The target is the DUF3783 domain-containing protein from Sarcina.

Target sequence: MSFVKLDNKNIDNNERSCVIVYNFNDKDRKIIKNYGNIFGVRDQINISWKNGETVISDLIDNKLDENCEVSNKKRAIIFNNVPNVKVNLFIDSLKKSRMNDVLFAIVTETSKNWTVNVLIENLVLERISMKKGKELKH

Starting nanobody, numbered sequentially along the chain rather than by an antibody scheme: EVQLQASGGGLVQAGGSLRLSCAASRSIFKSLLMGWYRQAPGKQRELVASINSKGLTIYPDSVKGRFAISRDNAENTVYLQMNSLKPEDTAVYYCNTVDKNGRRFWGQGTQVTVSS

This is the structural model for those sequences.
Amino acid sequence: MSFVKLDNKNIDNNERSCVIVYNFNDKDRKIIKNYGNIFGVRDQINISWKNGETVISDLIDNKLDENCEVSNKKRAIIFNNVPNVKVNLFIDSLKKSRMNDVLFAIVTETSKNWTVNVLIENLVLERISMKKGKELKH
Amino acid sequence: EVQLQASGGGLVQAGGSLRLSCAASRSIFKSLLMGWYRQAPGKQRELVASINSKGLTIYPDSVKGRFAISRDNAENTVYLQMNSLKPEDTAVYYCNTVDKNGRRFWGQGTQVTVSS
Repeated sequence: MSFVKLDNKNIDNNERSCVIVYNFNDKDRKIIKNYGNIFGVRDQINISWKNGETVISDLIDNKLDENCEVSNKKRAIIFNNVPNVKVNLFIDSLKKSRMNDVLFAIVTETSKNWTVNVLIENLVLERISMKKGKELKH
Repeated sequence: EVQLQASGGGLVQAGGSLRLSCAASRSIFKSLLMGWYRQAPGKQRELVASINSKGLTIYPDSVKGRFAISRDNAENTVYLQMNSLKPEDTAVYYCNTVDKNGRRFWGQGTQVTVSS
């Protein structure tokens, strides 16, 4: 399977492999933690909208801003340096757990310089664009 | 590095309309995001409308169908048309832009007051 080979080649052994868990309640965070244990992604960073002004690279270094004044109710799972096979297992499992309104992203060289709020806002727009692309004419 | 100047706020009766404008000091053509947030006294600042470089828009349910964001790249201006205003829309409205590097810049707020 070419996916398995590509996933293994895309991991940077010198970079933190983690999952950012954004804006979930305690019950759902426990479920996400359990999937992390099952799929071997145990490094999870739990944050809320109050951390929304944290730059992604700082977040990965455990440097949290806690003074965001911009609230939102969106929930997101953000993968940093996680093999695509594990990412897909996470996404499939969360959908089976009736967590259907969750945004998913992978940290990139571009997005690591964004704040959490910018990443979330961009994801919402991208999700709408994908729906319209499936429904739009040529 | 970009400066944003918001205008168009004021006092209006419920059911009325206002149009907010946000003029940018440089081209907004390549901005990742532009938008409007609002903050009522004692409340958190919240998203009201966002528009990306491709013209796609998002709104929270509280304003969807009543508010419309648009952008004019030639005039470097972003607009928020607010219709069917309610007392709950009373807030300071802040425009903002996000450059391609993910840096967010805020304008000064403009007060919108909706009386019953």

All structures and changes in binding described here are predictions from a computational model, not experimental observations.

The first mutant carried Leu56Val in the binder's CDR2, where the leucine had packed against target Ser129. Predicted affinity increased, and this became the best design so far. Val56 kept the contact with Ser129 and also met target Leu125 and Ile128. Valine is shorter than leucine and branches closer to the backbone, which probably let it settle against these hydrophobic side chains on the target's helix.

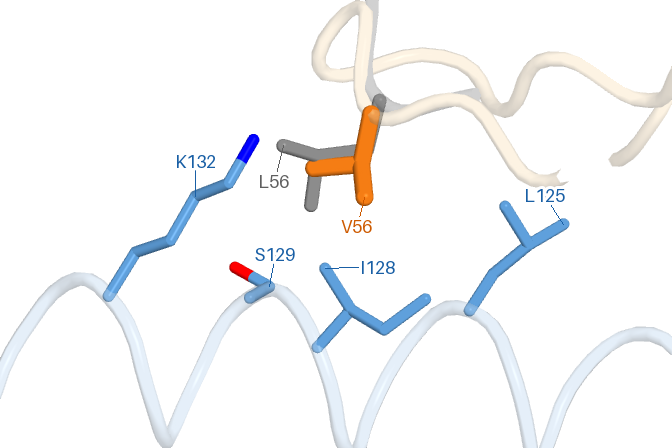
Leu56Val beside target Leu125, Ile128, Ser129 and Lys132, with the old side chain in gray, the new one in orange and target residues in blue. Dashes in these pictures mark polar contacts in a single prediction; the text counts only contacts that most of the models share.

With Val56 in place, the next substitution was Val98Ile in CDR3, at a valine that rested on target Val118. The mutant was predicted to bind much worse. The model could not place it on the target with confidence, so there were no reliable new contacts to inspect. Isoleucine adds only one carbon to valine, which suggested that this position had very little room to spare.

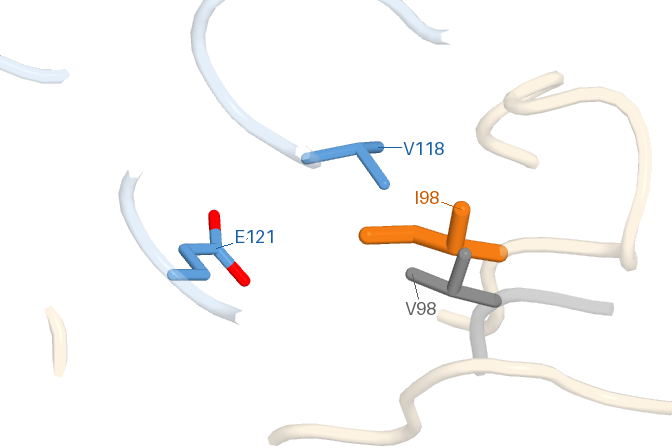
Val98Ile with target Val118 and Glu121.

Val98Tyr replaced the same valine, and its contact with target Val118, with an aromatic side chain. Predicted affinity decreased sharply. Once again no dependable binding arrangement emerged. A space too tight for isoleucine would hardly be expected to hold a tyrosine ring, although crowding remained an inference. Val98 stayed.

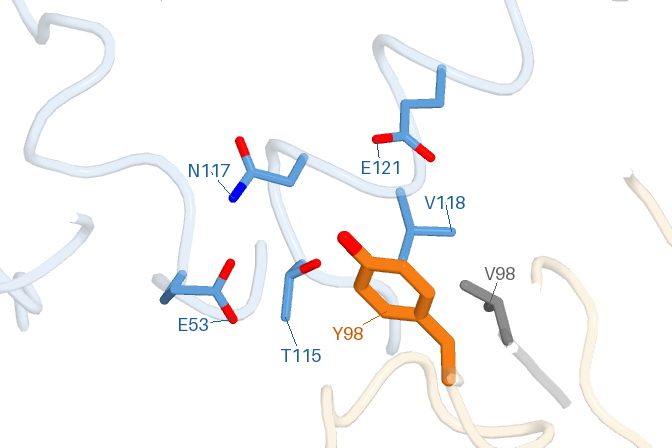
Val98Tyr among target residues including Asn117, Val118 and Glu121.

The next mutant combined Phe29Ala and Leu33Ile in CDR1 with Thr57Lys in CDR2. Phe29 had made no stable contact with the target, Leu33 had lain against target Glu121, and Thr57 had only grazed target Leu125 and Ile128. This combination was predicted to bind better, and all three substitutions were carried forward in the best design so far.

Ile33 still touched Glu121 and now also packed against target Asn122 and Leu125. Ala29 remained out of steady contact, and Lys57 was as peripheral as the threonine had been. Moving the branch of the side chain at position 33 may have given a closer fit to the helix. That was the most visible change, but with three substitutions made together, the gain could not be assigned to any one of them.

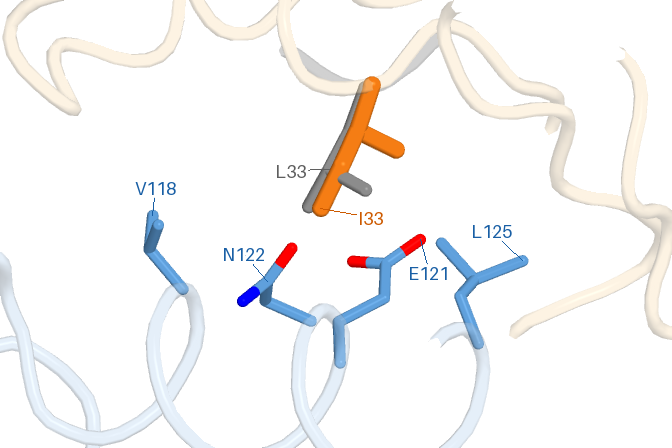
Leu33Ile with target Val118, Glu121, Asn122 and Leu125.

Leu32Gly was then introduced together with Ile33Leu and Val56Leu, the latter two restoring the starting residues. Binder Leu32 had packed against target Trp114, Ile33 against Glu121, Asn122 and Leu125, and Val56 against Leu125 and Ile128. The result was a large decrease in predicted affinity, and the mutant was set aside.

Gly32 made no lasting contact, Leu33 retained only Glu121, and Leu56 merely brushed Leu125 and Ser129. Binder Ile58, though unchanged, also lost its packing against target Ile128. Hydrophobic contact had thinned across both CDR1 and CDR2, which probably explained the loss. The return to Leu56 undid a change already predicted to help, but the separate cost of removing the Leu32 side chain was unknown.

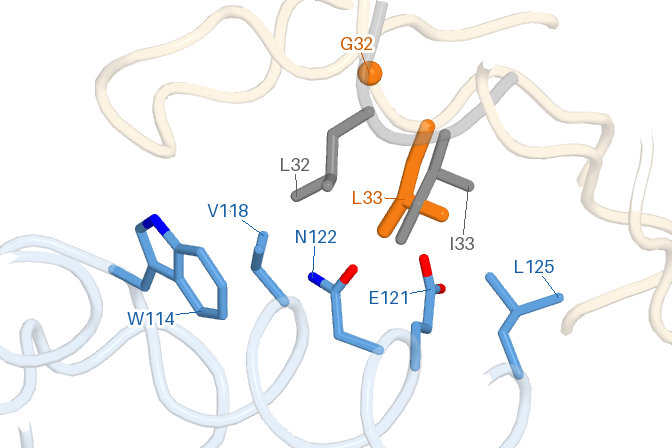
Ile33Leu and Leu32Gly with target Trp114, Val118, Glu121, Asn122 and Leu125.

Arg104Trp altered a CDR3 arginine that had formed a salt bridge with target Glu121. This mutant was predicted to bind far worse than the best design so far. The tryptophan packed against target Val70, Asn117 and Val118, but the salt bridge was gone, and binder Ile58 lost contact with target Ile128. A glutamate enclosed by an interface gives up some of its surrounding water and benefits from a positive partner. The added packing apparently could not make up for removing that partner.

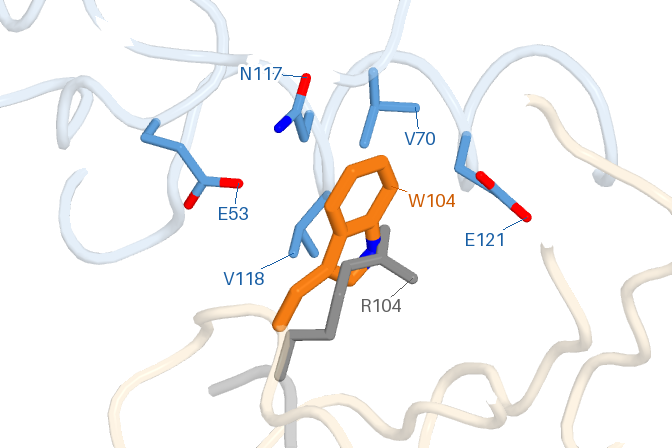
Arg104Trp among target residues including Val70, Asn117, Val118 and Glu121.

Also in CDR3, Asn101Gly removed a side chain from a residue that had only skimmed target Asn113 and Trp114. Predicted affinity was essentially unchanged, so the asparagine was retained. Gly101 had the same faint contact with both residues. The asparagine's amide therefore seemed to contribute little at this edge of the interface.

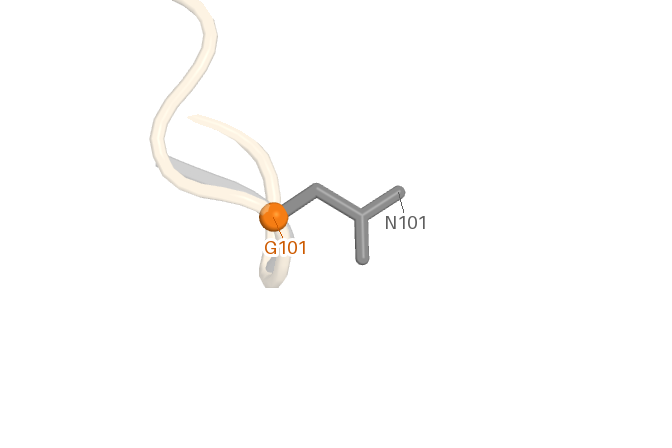
Asn101Gly, with no target residue near enough to be drawn.

Met34Leu changed a CDR1 residue that had no consistent contact with the target. The mutant was predicted to bind about as well as the best design so far, and it was not adopted. Leu34 did not engage the target either. This position usually points into a nanobody's core, where one hydrophobic side chain can often stand in for another of similar size.

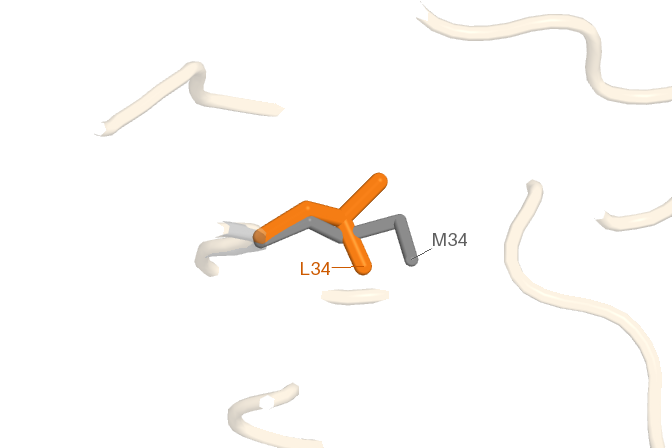
Met34Leu, with no target residue close enough to appear.

Arg104His put a histidine in place of the arginine paired with target Glu121. Predicted affinity decreased steeply. The model found no convincing pose for the complex. Although histidine is often grouped with the basic residues, it is mostly uncharged at neutral pH and is much shorter than arginine, so it probably could not reproduce the salt bridge.

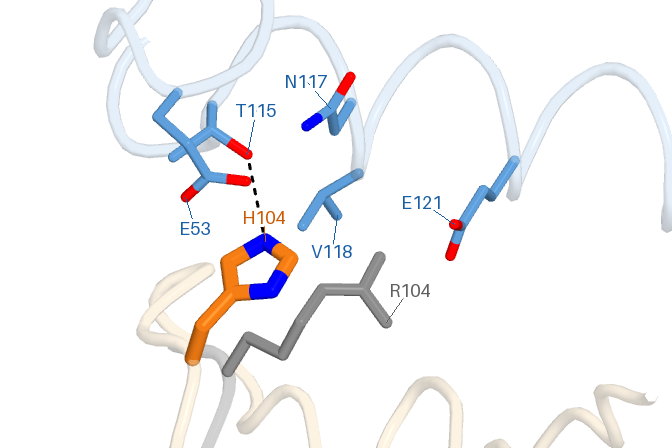
Arg104His near target residues including Asn117, Val118 and Glu121.

In Arg104Ile, the same partner of target Glu121 gave way to a branched hydrophobic residue. Here too the binder was predicted to bind much worse. Its position on the target was uncertain, leaving only the chemistry as a guide. An isoleucine side chain offers neither a charge nor a hydrogen bond donor to a carboxylate, consistent with the need for a positive partner.

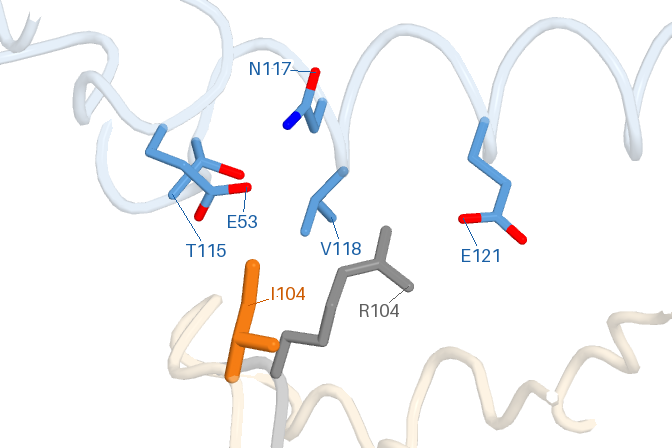
Arg104Ile with target Asn117, Val118 and Glu121 among the surrounding residues.

Gly102Pro changed a CDR3 glycine that had lightly touched target Trp114 and Val118. A large decrease in predicted affinity followed, and the glycine was kept. Pro102 packed against target Asn113 and Trp114, so the contacts alone did not explain the result. Glycine can adopt backbone angles that proline cannot, and proline also lacks a backbone NH. The substitution may therefore have strained the loop that presents Val98 and Arg104.

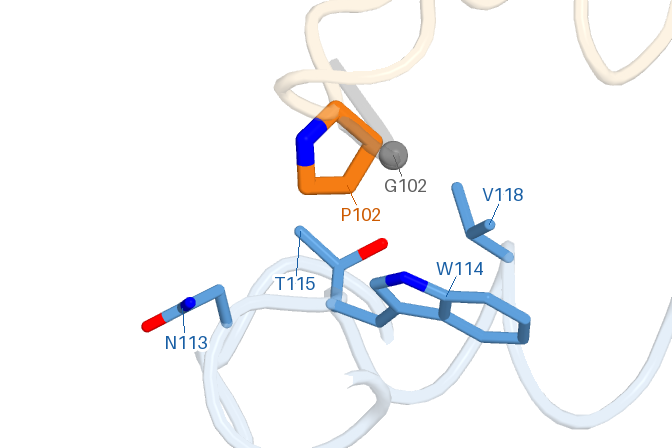
Gly102Pro with target Asn113, Trp114, Thr115 and Val118.

Arg104Leu exchanged the arginine of the salt bridge to target Glu121 for a leucine. The mutant was predicted to bind far worse. As with histidine and isoleucine, no trustworthy pose was obtained. Aromatic, polar and aliphatic replacements had now all fared badly in the predictions. They differed in shape but shared the lack of a long, positively charged side chain, making the lost salt bridge the likeliest common cause.

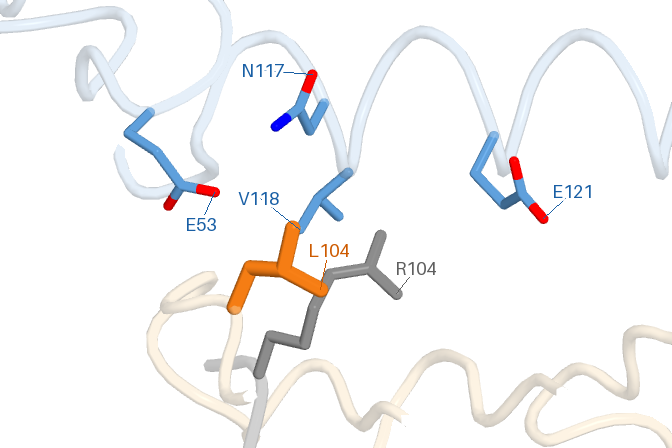
Arg104Leu with target Glu53, Asn117, Val118 and Glu121.

Another mutant brought together Ile33Ala in CDR1, Ile58Val in CDR2 and Asn101Thr in CDR3. Ile33 had packed against target Glu121, Asn122 and Leu125, and Ile58 against Val124, Leu125 and Ile128, while Asn101 had been in slight contact with Asn113 and Trp114. Predicted affinity decreased greatly, and none of these substitutions was kept.

Ala33 only just reached Glu121 and Leu125. Val58 kept the same partners as the isoleucine, and Thr101 stayed marginal. The lost packing at position 33 was the most plausible cause, since alanine's methyl group fills much less space than isoleucine. The shorter side chain at 58 could also have contributed, however, and this mutant did not separate the effects.

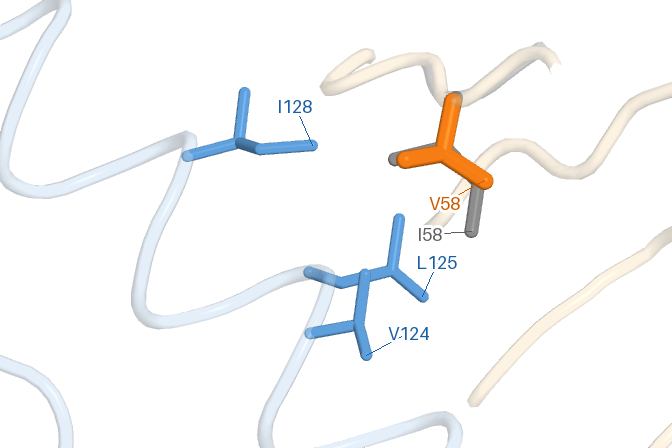
Ile58Val with target Val124, Leu125 and Ile128.

Val98Ser placed a small polar residue where the binder's valine had packed against target Val118. It was predicted to bind much worse. Ser98 scarcely touched Val118, and binder Ile58 lost its packing against target Ile128. New hydrogen bonds appeared elsewhere: from binder Gln44 to target Ser71, between the backbones of binder Gly102 and target Thr115, and from binder Arg103 to the backbone of target Asn113.

Those bonds evidently did not compensate, perhaps because polar groups must give up bonds to water in order to make them. Taken with the isoleucine and tyrosine mutants, this suggested that position 98 needed a hydrophobic side chain of closely matched size.

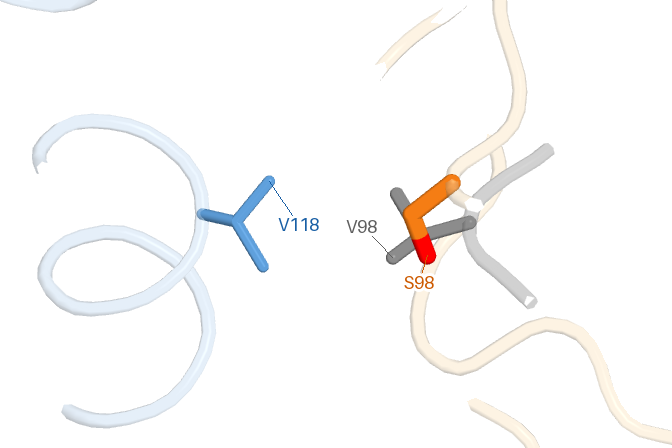
Val98Ser next to target Val118.

Lys30Gly removed a CDR1 side chain that had made no sustained contact with the target. Predicted affinity stayed about the same, and the best design so far kept its lysine. Gly30 likewise had no steady partner. Unlike the charge on Arg104, this positive charge was not paired with a target residue, which probably explained why it was dispensable.

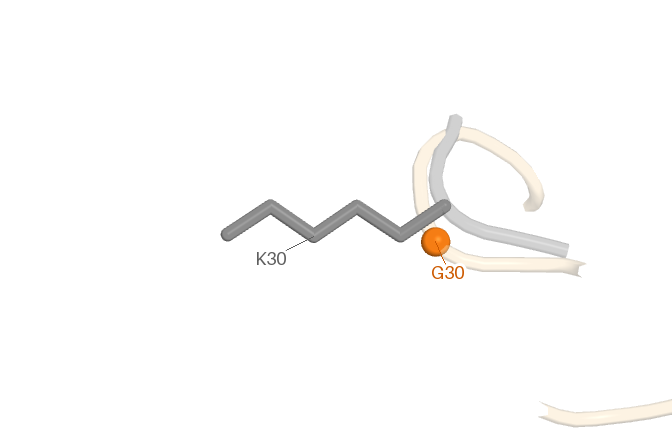
Lys30Gly, with no target residue within drawing range.

Ser50Thr added a methyl group to a CDR2 serine that had hydrogen bonded to target Glu121. Predicted affinity decreased, though less severely than for the substitutions at 98 and 104, and the serine stayed. Thr50 lost the hydrogen bond and made only glancing contact with target Leu125. Farther away, framework Arg45 of the binder lost a backbone-to-backbone hydrogen bond with target Ser71. The methyl group may have turned the hydroxyl away and nudged the binder enough to disturb another part of the interface.

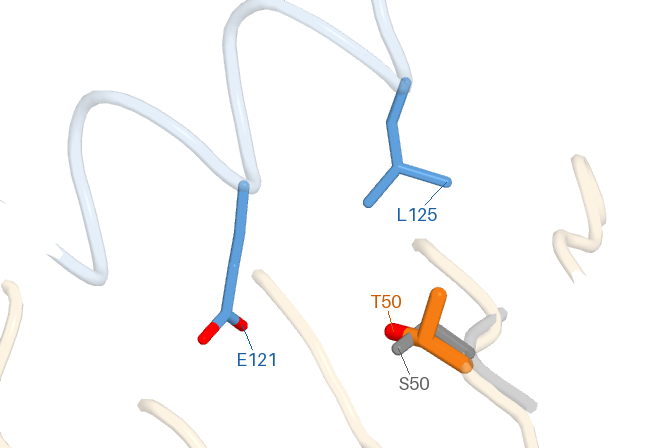
Ser50Thr with target Glu121 and Leu125.

Ile58Tyr introduced an aromatic ring in CDR2, where the isoleucine had packed against target Val124, Leu125 and Ile128. The mutant was predicted to bind better and became the best design so far. Tyr58 no longer packed on Leu125, but it kept Val124 and Ile128 and reached target Lys74 on a neighboring loop, both packing against it and forming a hydrogen bond.

Tyrosine probably suited this spot because its ring could cover hydrophobic surface while its hydroxyl met a polar partner. Binder Ser50 lost its hydrogen bond to target Glu121 in this mutant, so that bond was not indispensable. This also suggested that the cost of Ser50Thr may have involved the extra bulk as well as the missing bond.

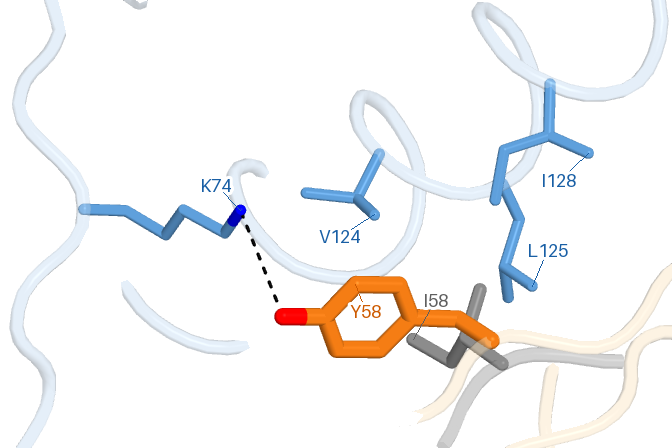
Ile58Tyr with target Lys74, Val124, Leu125 and Ile128.

This was the best design overall, carrying Phe29Ala, Leu33Ile, Leu56Val, Thr57Lys and Ile58Tyr. It was predicted to bind far better than the starting nanobody, and its interface was modelled with confidence.

Final sequence: EVQLQASGGGLVQAGGSLRLSCAASRSIAKSLIMGWYRQAPGKQRELVASINSKGVKYYPDSVKGRFAISRDNAENTVYLQMNSLKPEDTAVYYCNTVDKNGRRFWGQGTQVTVSS

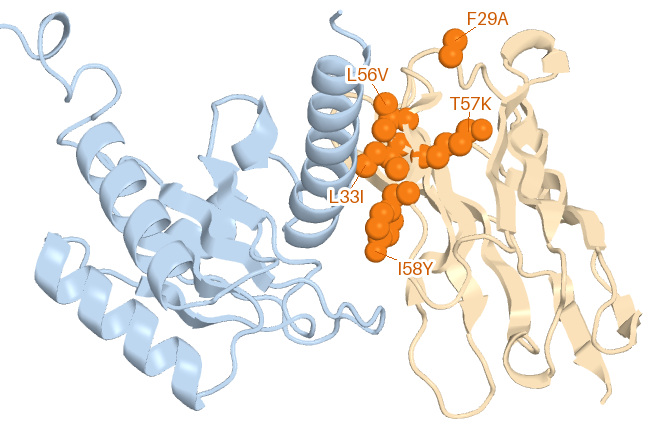
The whole final complex, with the target in pale blue, the binder in pale orange and the side chains that differ from the start as orange spheres.

The predictions favored a binder that fitted closely along the target's helical surface from Val118 to Ser129 and gave Glu121 a positive partner. Arg104 supplied that charge, supported by a hydrogen bond from framework Tyr37. Compact, branched hydrophobic residues made the close packing: Val98 on target Val118, Ile33 on Glu121, Asn122 and Leu125, and Val56 on Leu125, Ile128 and Ser129. Position 58 had room for an aromatic residue with a polar tip, bridging Val124 and Ile128 to Lys74.

Other binder contacts completed the interface, though none was tested by a substitution of its own. Leu32 lay on target Trp114 and Asn52 on Leu125, while framework Tyr37, Gln44 and Arg45 together engaged target Trp49 and the loop from Glu69 to Ser71, partly through backbone hydrogen bonds.

The predictions disfavored an uncharged residue at binder position 104, a larger or polar one at 98, proline at 102 and threonine at 50, as well as combinations that thinned the packing around 32, 33, 56 and 58. The single substitutions at 30, 34 and 101 made little difference. Extra contacts were favored when the salt bridge and the snug hydrophobic fit were preserved, and they did not make up for losing either.